Target, a CENP-V/GFA domain-containing protein from an unclassified Sphingomonas: MTSPLSGSCHCGAVRVTIPAAPEYINDCNCSLCMTRGAIWGYFPPAAVTVAGETRNYVRADLPDPSLATHWCAVCGTTTHWLALDPGYDRMGGNMRLFDPADYAAVEIRPVDGRSWEG

Starting nanobody, numbered sequentially along its chain: QVQLVESGGGLVQAGGSLRLSCAASGFTDDGYLTYWYRQAPGKEREWVAAISGYSGTTRYADSVKGRFTISRDNAKNTVYLQMNSLKPEDTAVYYCNVLDPITILFGGGYWGQGTQVTVSA

This is the structural model for those sequences.
């Protein structure tokens, strides 16, 4: 039985609603993901509701960045990422916004993103 | 373990057709975005076409619209670029480029080695 799940930033100003627990979670060790404290579940953007104001960051250090990471405009909690190309029909939700029980059965995949950076 | 293998390039006369293939393997998620790019000698790489991973929505550069068709065979994990009414200006090395949930964090994605297309007058 599946029902929508709701997660929130620390202060409550941003709420993220997903249709179900993700198929898997990537726990990436790259500098951006580690310092944001984010672990990512993936969803079609049309299936996710983000309520509340966020700000975003596009990696200016990359020659051709592909996504923007978002955080709550009030408390700074990282909430999600969106692809810059709207033709990419996946987005990332920070699963830390959700009760750990909501994804307790979900496979968490360590990702060596630090090696990818070079 | 990710591999992208382009094929189908060659020499063709103007007005002819070629079909390029980009076979992908080693991905853990089949919902990846695929682009075709091309680069002629002495010119910057230019975007040609794209196909979305799940919806299959296609997009084309103005210079190829109506002549090129991008498609995907999910069973074979292969993306095709059908190129019709070829012109000498289409002469270039054609590259496929794939974005998945890991590579999108770093930009750039995975690139194939490229396949040469040469269109003679």
């Amino acid at each position: 039985m599946t029902s929508p799940l709701s997660g929130s930033c620390h202060c409550g100003a941003v709420r993220v609603t997903i249709p179900a627990a993700p198929e898997y979670i990537n726990d990436c060790n790259c500098s951006l993901c580690m310092t944001r404290g984010a672990i990512w579940g993936y969803f079609p953007p049309a299936a996710v509701t983000v309520a509340g104001e966020t700000r975003n960051y596009v990696r200016a250090d990359l020659p051709d960045p592909s996504l923007a990471t978002h955080w709550c405009a009030v408390c700074g909690t990282t909430t999600h990422w969106l692809a810059l190309d709207p033709g990419y029909d996946r987005m990332g939700g920070n699963m830390r916004l959700f009760d750990p029980a909501d994804y307790a059965a979900v496979e968490i995949r360590p990702v060596d993103g630090r090696s990818w950076e070079g | 373990q990710v591999q992208l293998v382009e094929s189908g390039g060659g020499l063709v006369q103007a007005g002819g057709s070629l079909r390029l293939s980009c076979a992908a393997s080693g991905f853990t998620d089949d919902g990846y975005l695929t682009y075709w790019y091309r680069q002629a000698p002495g010119k910057e790489r230019e975007w040609v076409a794209a196909i979305s991973g799940y919806s299959g929505t296609t997009r084309y550069a103005d210079s190829v619209k109506g002549r090129f068709t991008i498609s995907r065979d999910n069973a074979k994990n292969t993306v095709y670029l059908q190129m019709n009414s070829l012109k000498p200006e289409d002469t270039a090395v054609y590259y496929c480029n794939v974005l998945d949930p890991i590579t999108i964090l770093f930009g750039g994605g995975y690139w194939g080695q490229g396949t040469q297309v040469t269109v003679s007058a």

Every verdict on binding comes from a predicted score for a modelled interface, so neither structures nor outcomes are measured.

## Step 1

What does L99R in CDR3 do?

Predicted binding is reduced, so the starting nanobody remains the working design. Leucine rests against target S66 and Y88, whereas arginine forms a salt bridge with D64 and a hydrogen bond to S66. Binder L33 also loses target D85 and G87. The new polar bonds apparently cannot repay the lost packing.

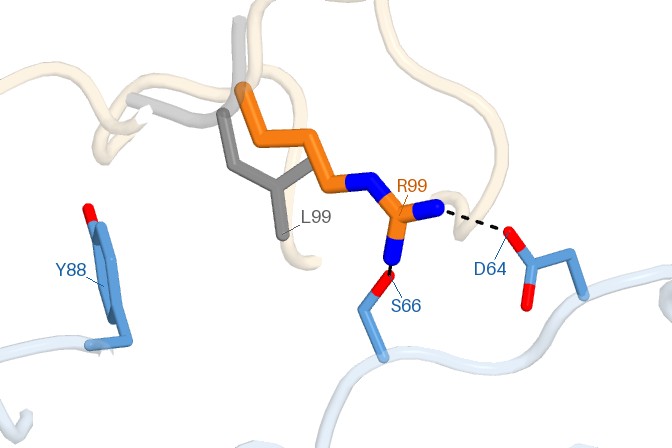
L99R beside target D64, S66 and Y88, with the old side chain gray, the new one orange and target residues blue. Throughout, dashed lines are the polar contacts of just the one model drawn; the discussion ignores those that don't recur across predictions.

## Step 2

How does Y110L in CDR3 fare?

It is predicted to be tolerated, with no gain, and is not kept. Tyrosine lies against target W116, while leucine finds no steady partner, suggesting that this contact contributes little.

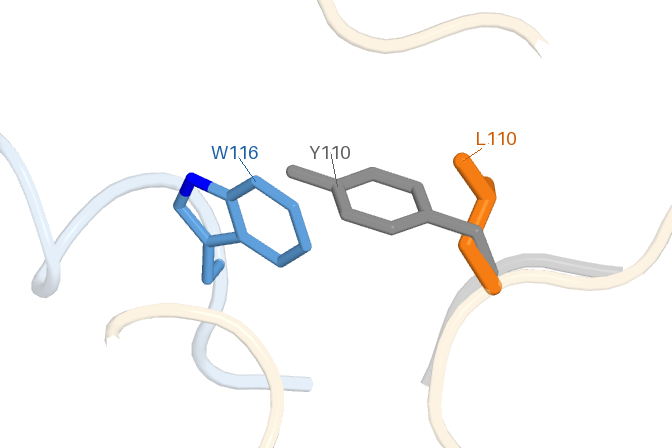
Y110L with target W116.

## Step 3

What follows from D29M in CDR1?

The variant is inferior by the score and is dropped. Aspartate hydrogen-bonds to target Y24 and pairs with the positive charge of R90. Uncharged methionine does neither, and fresh contacts from binder G31 and Y32 to R90 seem not to compensate.

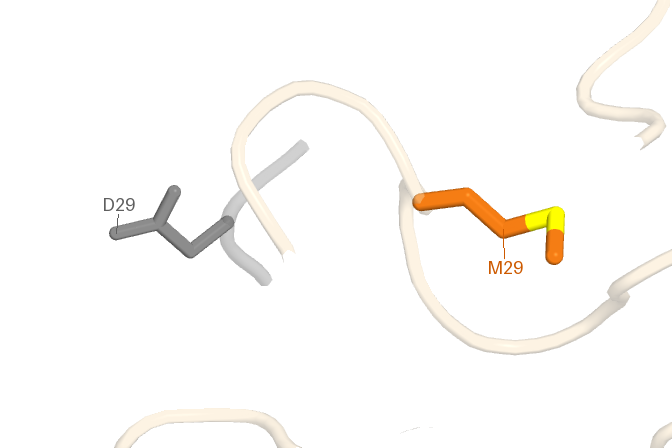
D29M, with the old binder laid onto the new pose and no target residue near enough to draw.

## Step 4

What happens with Y54F+I102M, in CDR2 and CDR3?

The pair is predicted to be damaging and is discarded. Without the hydroxyl, binder residue 54 loses a hydrogen bond to target R90, though it gains packing on P44. Methionine keeps target V111 and adds W116, while binder L105 and F106 each lose a contact. Neither substitution can be blamed alone.

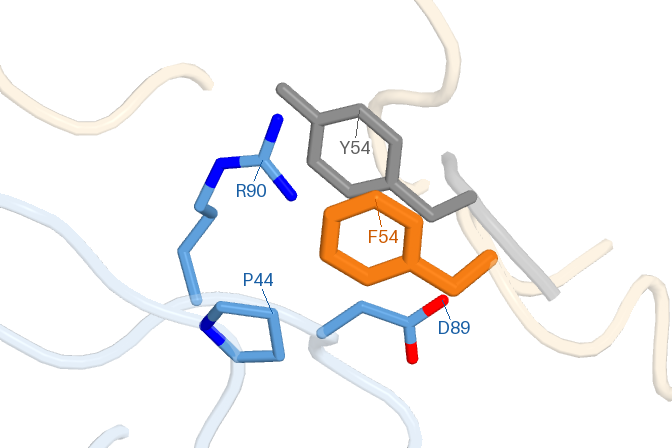
Y54F with target P44, D89 and R90.

## Step 5

What is the effect of L33Q in CDR1?

Predicted binding is improved, and this becomes the working design. Leucine lies against the target loop at D85, G87 and Y88. Glutamine keeps Y88 and hydrogen-bonds to D85, so an amide plausibly suits this polar loop better. The binder backbone also gains bonds to target Y88 and S66, although binder D29 loses its salt bridge.

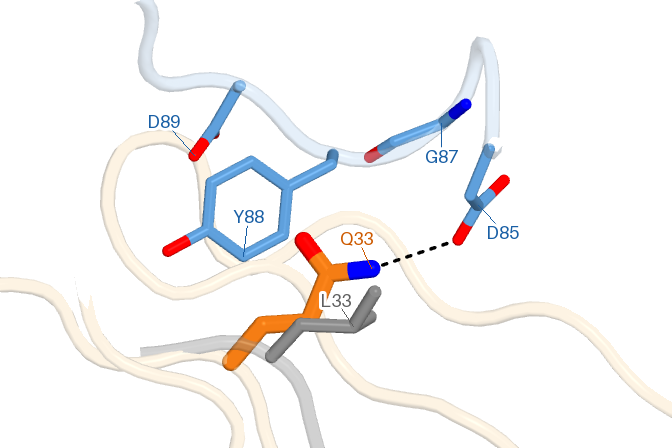
L33Q with target D85, G87, Y88 and D89.

## Step 6

How does S52R in CDR2 compare?

It is far inferior by the score and is rejected. Serine hydrogen-bonds to the backbone of target G87; with arginine, no reliable complex is modelled. A long side chain may not fit so close to the loop.

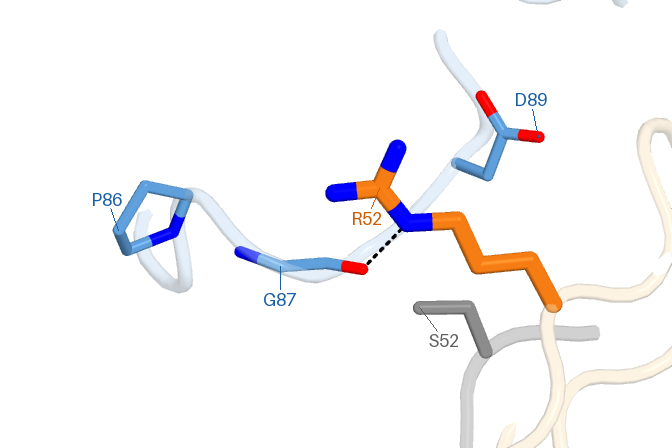
S52R with target P86, G87 and D89.

## Step 7

What does F106S in CDR3 bring?

This substitution is predicted to be damaging and is not retained. The phenylalanine ring spans target C30, G113, W116 and E117. Serine reaches only W116, probably leaving too much of that surface uncovered.

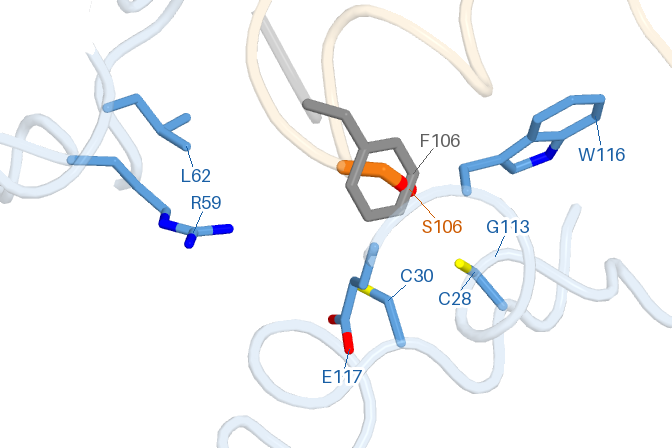
F106S with target residues including C30, G113, W116 and E117.

## Step 8

How does D30E+I104Q, in CDR1 and CDR3, perform?

Predicted binding is reduced, and the working design stands. Binder residue 30 goes from no steady contact to grazing target Y24. Isoleucine 104 nestles among target S66, L67, W81, A83 and Y88, but glutamine keeps only L67 and a hydrogen bond to S66. That lost packing is the likelier cause, though the pair leaves it unproven.

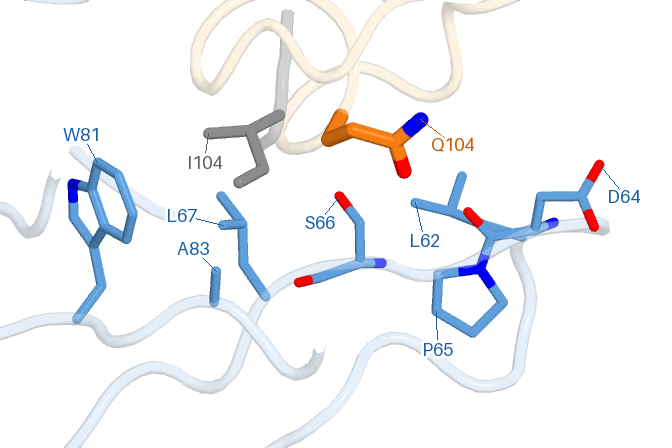
I104Q with target residues including S66, L67, W81 and A83.

## Step 9

What comes of D100P+G107P in CDR3?

The pair is predicted to be severely damaging and is set aside. Beforehand, binder D100 only brushes target Y88, and G107 bonds through its backbone to target S66. Afterwards, the binder has no dependable placement. Proline restricts the backbone and lacks an amide hydrogen, so either substitution could disrupt the loop.

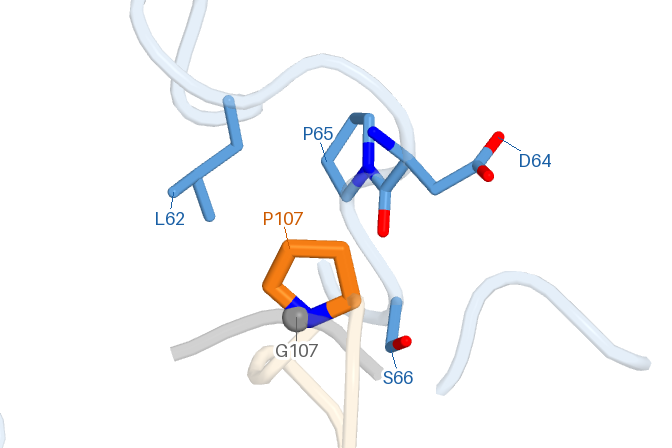
G107P laid onto the earlier design's pose, with target L62, D64, P65 and S66.

## Step 10

Where does I104H in CDR3 leave the design?

The variant is inferior by the score, so isoleucine stays. Histidine retains target L67 but loses S66, W81, A83 and Y88. Like step 8, this suggests that the largely hydrophobic pocket favors a nonpolar occupant.

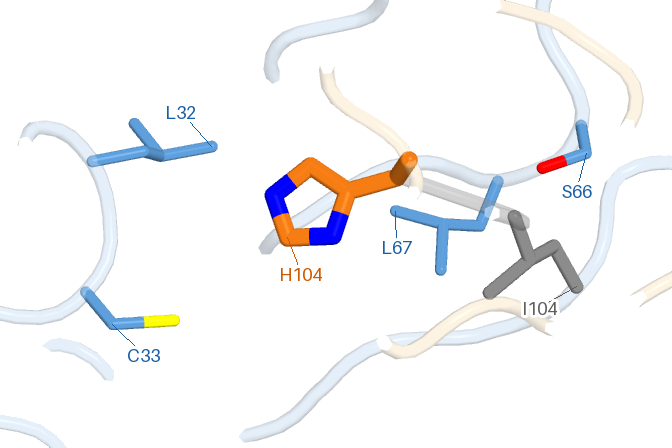
I104H, with the old binder laid onto the new pose, near target L32, C33, S66 and L67.

## Step 11

What does S52L in CDR2 do?

Predicted binding is greatly reduced, and serine stays. Leucine cannot make serine's hydrogen bond to target G87, and no trustworthy pose emerges. Arginine fares similarly despite very different chemistry, which points to bulk or the missing hydroxyl.

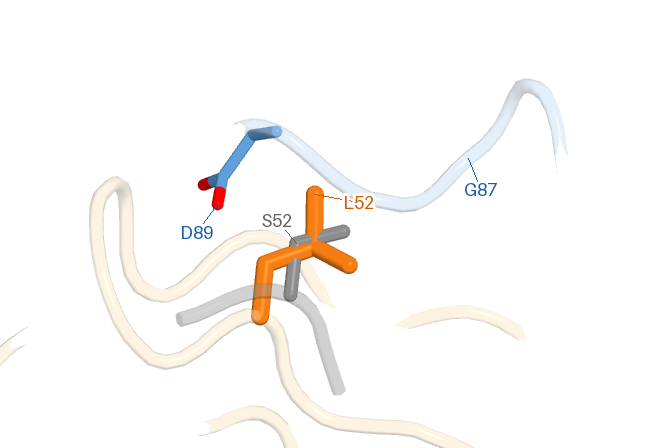
S52L with target G87 and D89.

## Step 12

How does P101D in CDR3 fare?

It is predicted to be advantageous and joins the working design. Proline touches only target Y42. Aspartate keeps that contact, hydrogen-bonds to Y24, and meets R90 with both packing and a salt bridge. This wider reach seems to outweigh two contacts lost by binder L99.

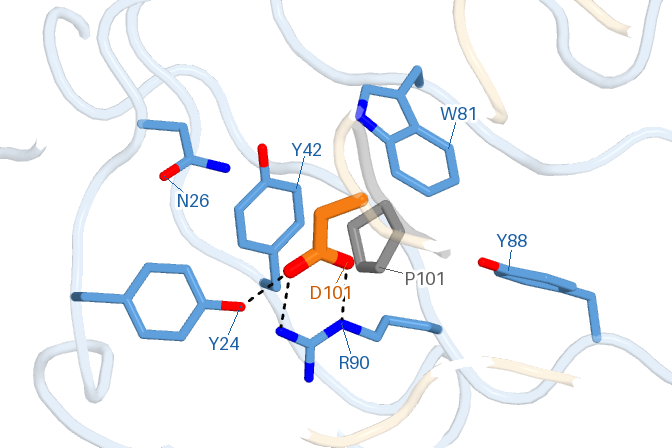
P101D with target residues including Y24, Y42 and R90.

## Step 13

What follows from Y54W in CDR2?

The variant is superior by the score and is carried forward. Tyrosine packs and hydrogen-bonds with target D89 and R90, whereas tryptophan lies against Y88 and R90. Binder Q33 and S55 also lose hydrogen bonds. The broader ring may cover the loop better, but the contacts do not clearly explain the gain.

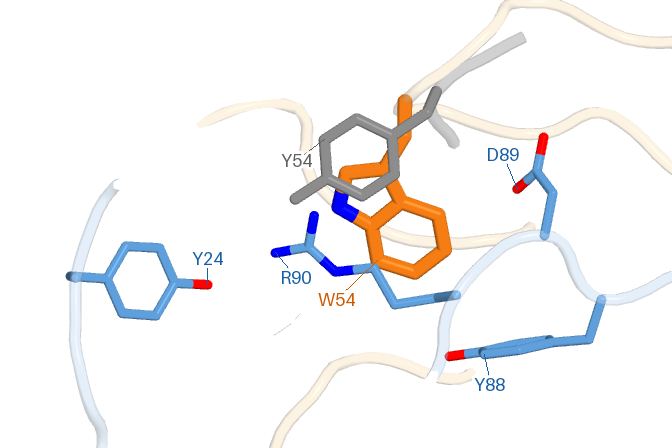
Y54W with target Y24, Y88, D89 and R90.

## Step 14

What does Y110L in CDR3 do in the present working design?

Predicted binding is essentially unchanged, and tyrosine is retained. This time leucine preserves the contact with target W116. With step 2, this suggests that an aromatic ring is optional here.

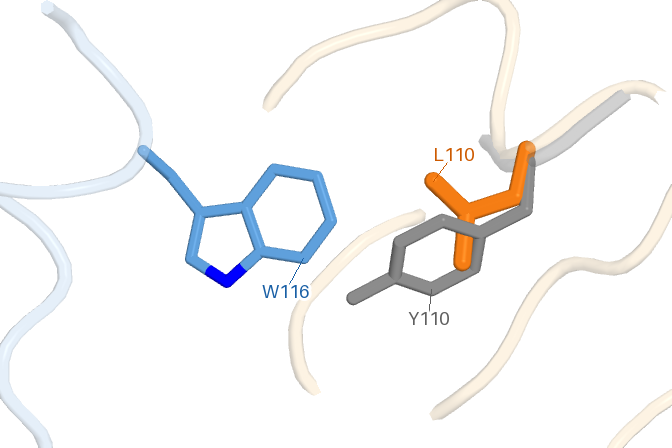
Y110L with target W116.

## Step 15

What is the effect of L99P in CDR3?

It is predicted to be tolerated but offers no advantage, so it is not adopted. Leucine's packing against target Y88 gives way to a backbone hydrogen bond with the same residue. The position may accept uncharged, nonpolar side chains more readily than the arginine of step 1.

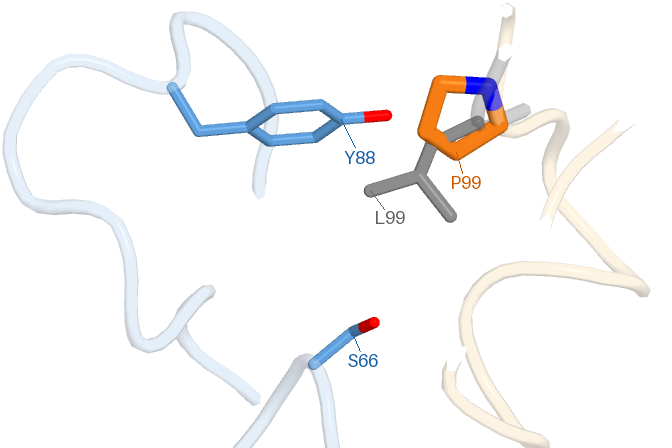
L99P with target S66 and Y88.

## Step 16

How does D101L+G108D in CDR3 perform?

Predicted binding is improved, and both substitutions are kept. Leucine gives up aspartate's polar bonds to target Y24 and R90, but packs against Y42, W81 and R90. Binder D108 keeps glycine's backbone bond to target D64 and adds packing there, despite their like charges. Binder D30 also gains a salt bridge with target R109. Hydrophobic contact at 101 is a plausible benefit, but neither substitution is tested alone.

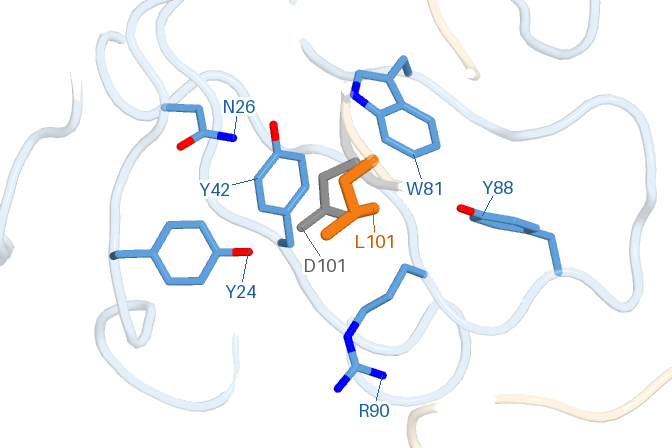
D101L with target residues including Y24, Y42, W81 and R90.

## What the predictions favor

The best design carries L33Q+Y54W+P101L+G108D and is far superior to the start by the score: QVQLVESGGGLVQAGGSLRLSCAASGFTDDGYQTYWYRQAPGKEREWVAAISGWSGTTRYADSVKGRFTISRDNAKNTVYLQMNSLKPEDTAVYYCNVLDLITILFGDGYWGQGTQVTVSA

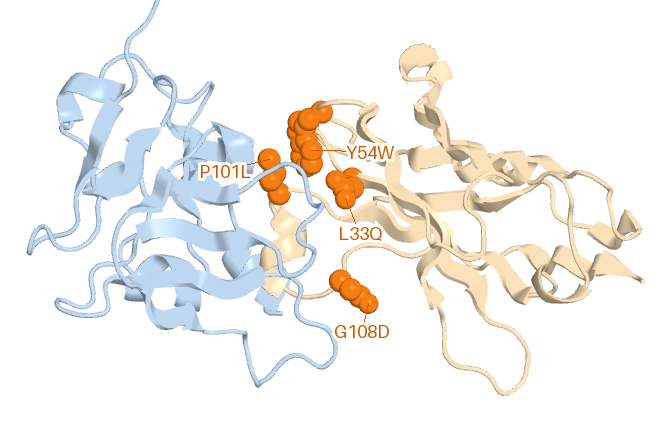
The final complex, with the target pale blue, the binder pale orange and side chains that differ from the start as orange spheres.

The predictions favor a hydrophobic CDR3 tip: isoleucine at binder position 104 for the pocket around target L67, W81 and Y88, and a large ring at 106 against target C30 and W116. Binder position 101, beside target Y42 and R90, does better with aspartate than proline, and better again with leucine when paired with D108.

Along the target loop from D85 to R90, they favor glutamine at binder position 33, a small serine at 52 and tryptophan at 54. Binder positions 99 and 110 allow some nonpolar variation.

They disfavor bulk at binder position 52, polar replacements at 104 or 106, arginine at 99, methionine in place of the acid at 29, and prolines at 100 and 107 together.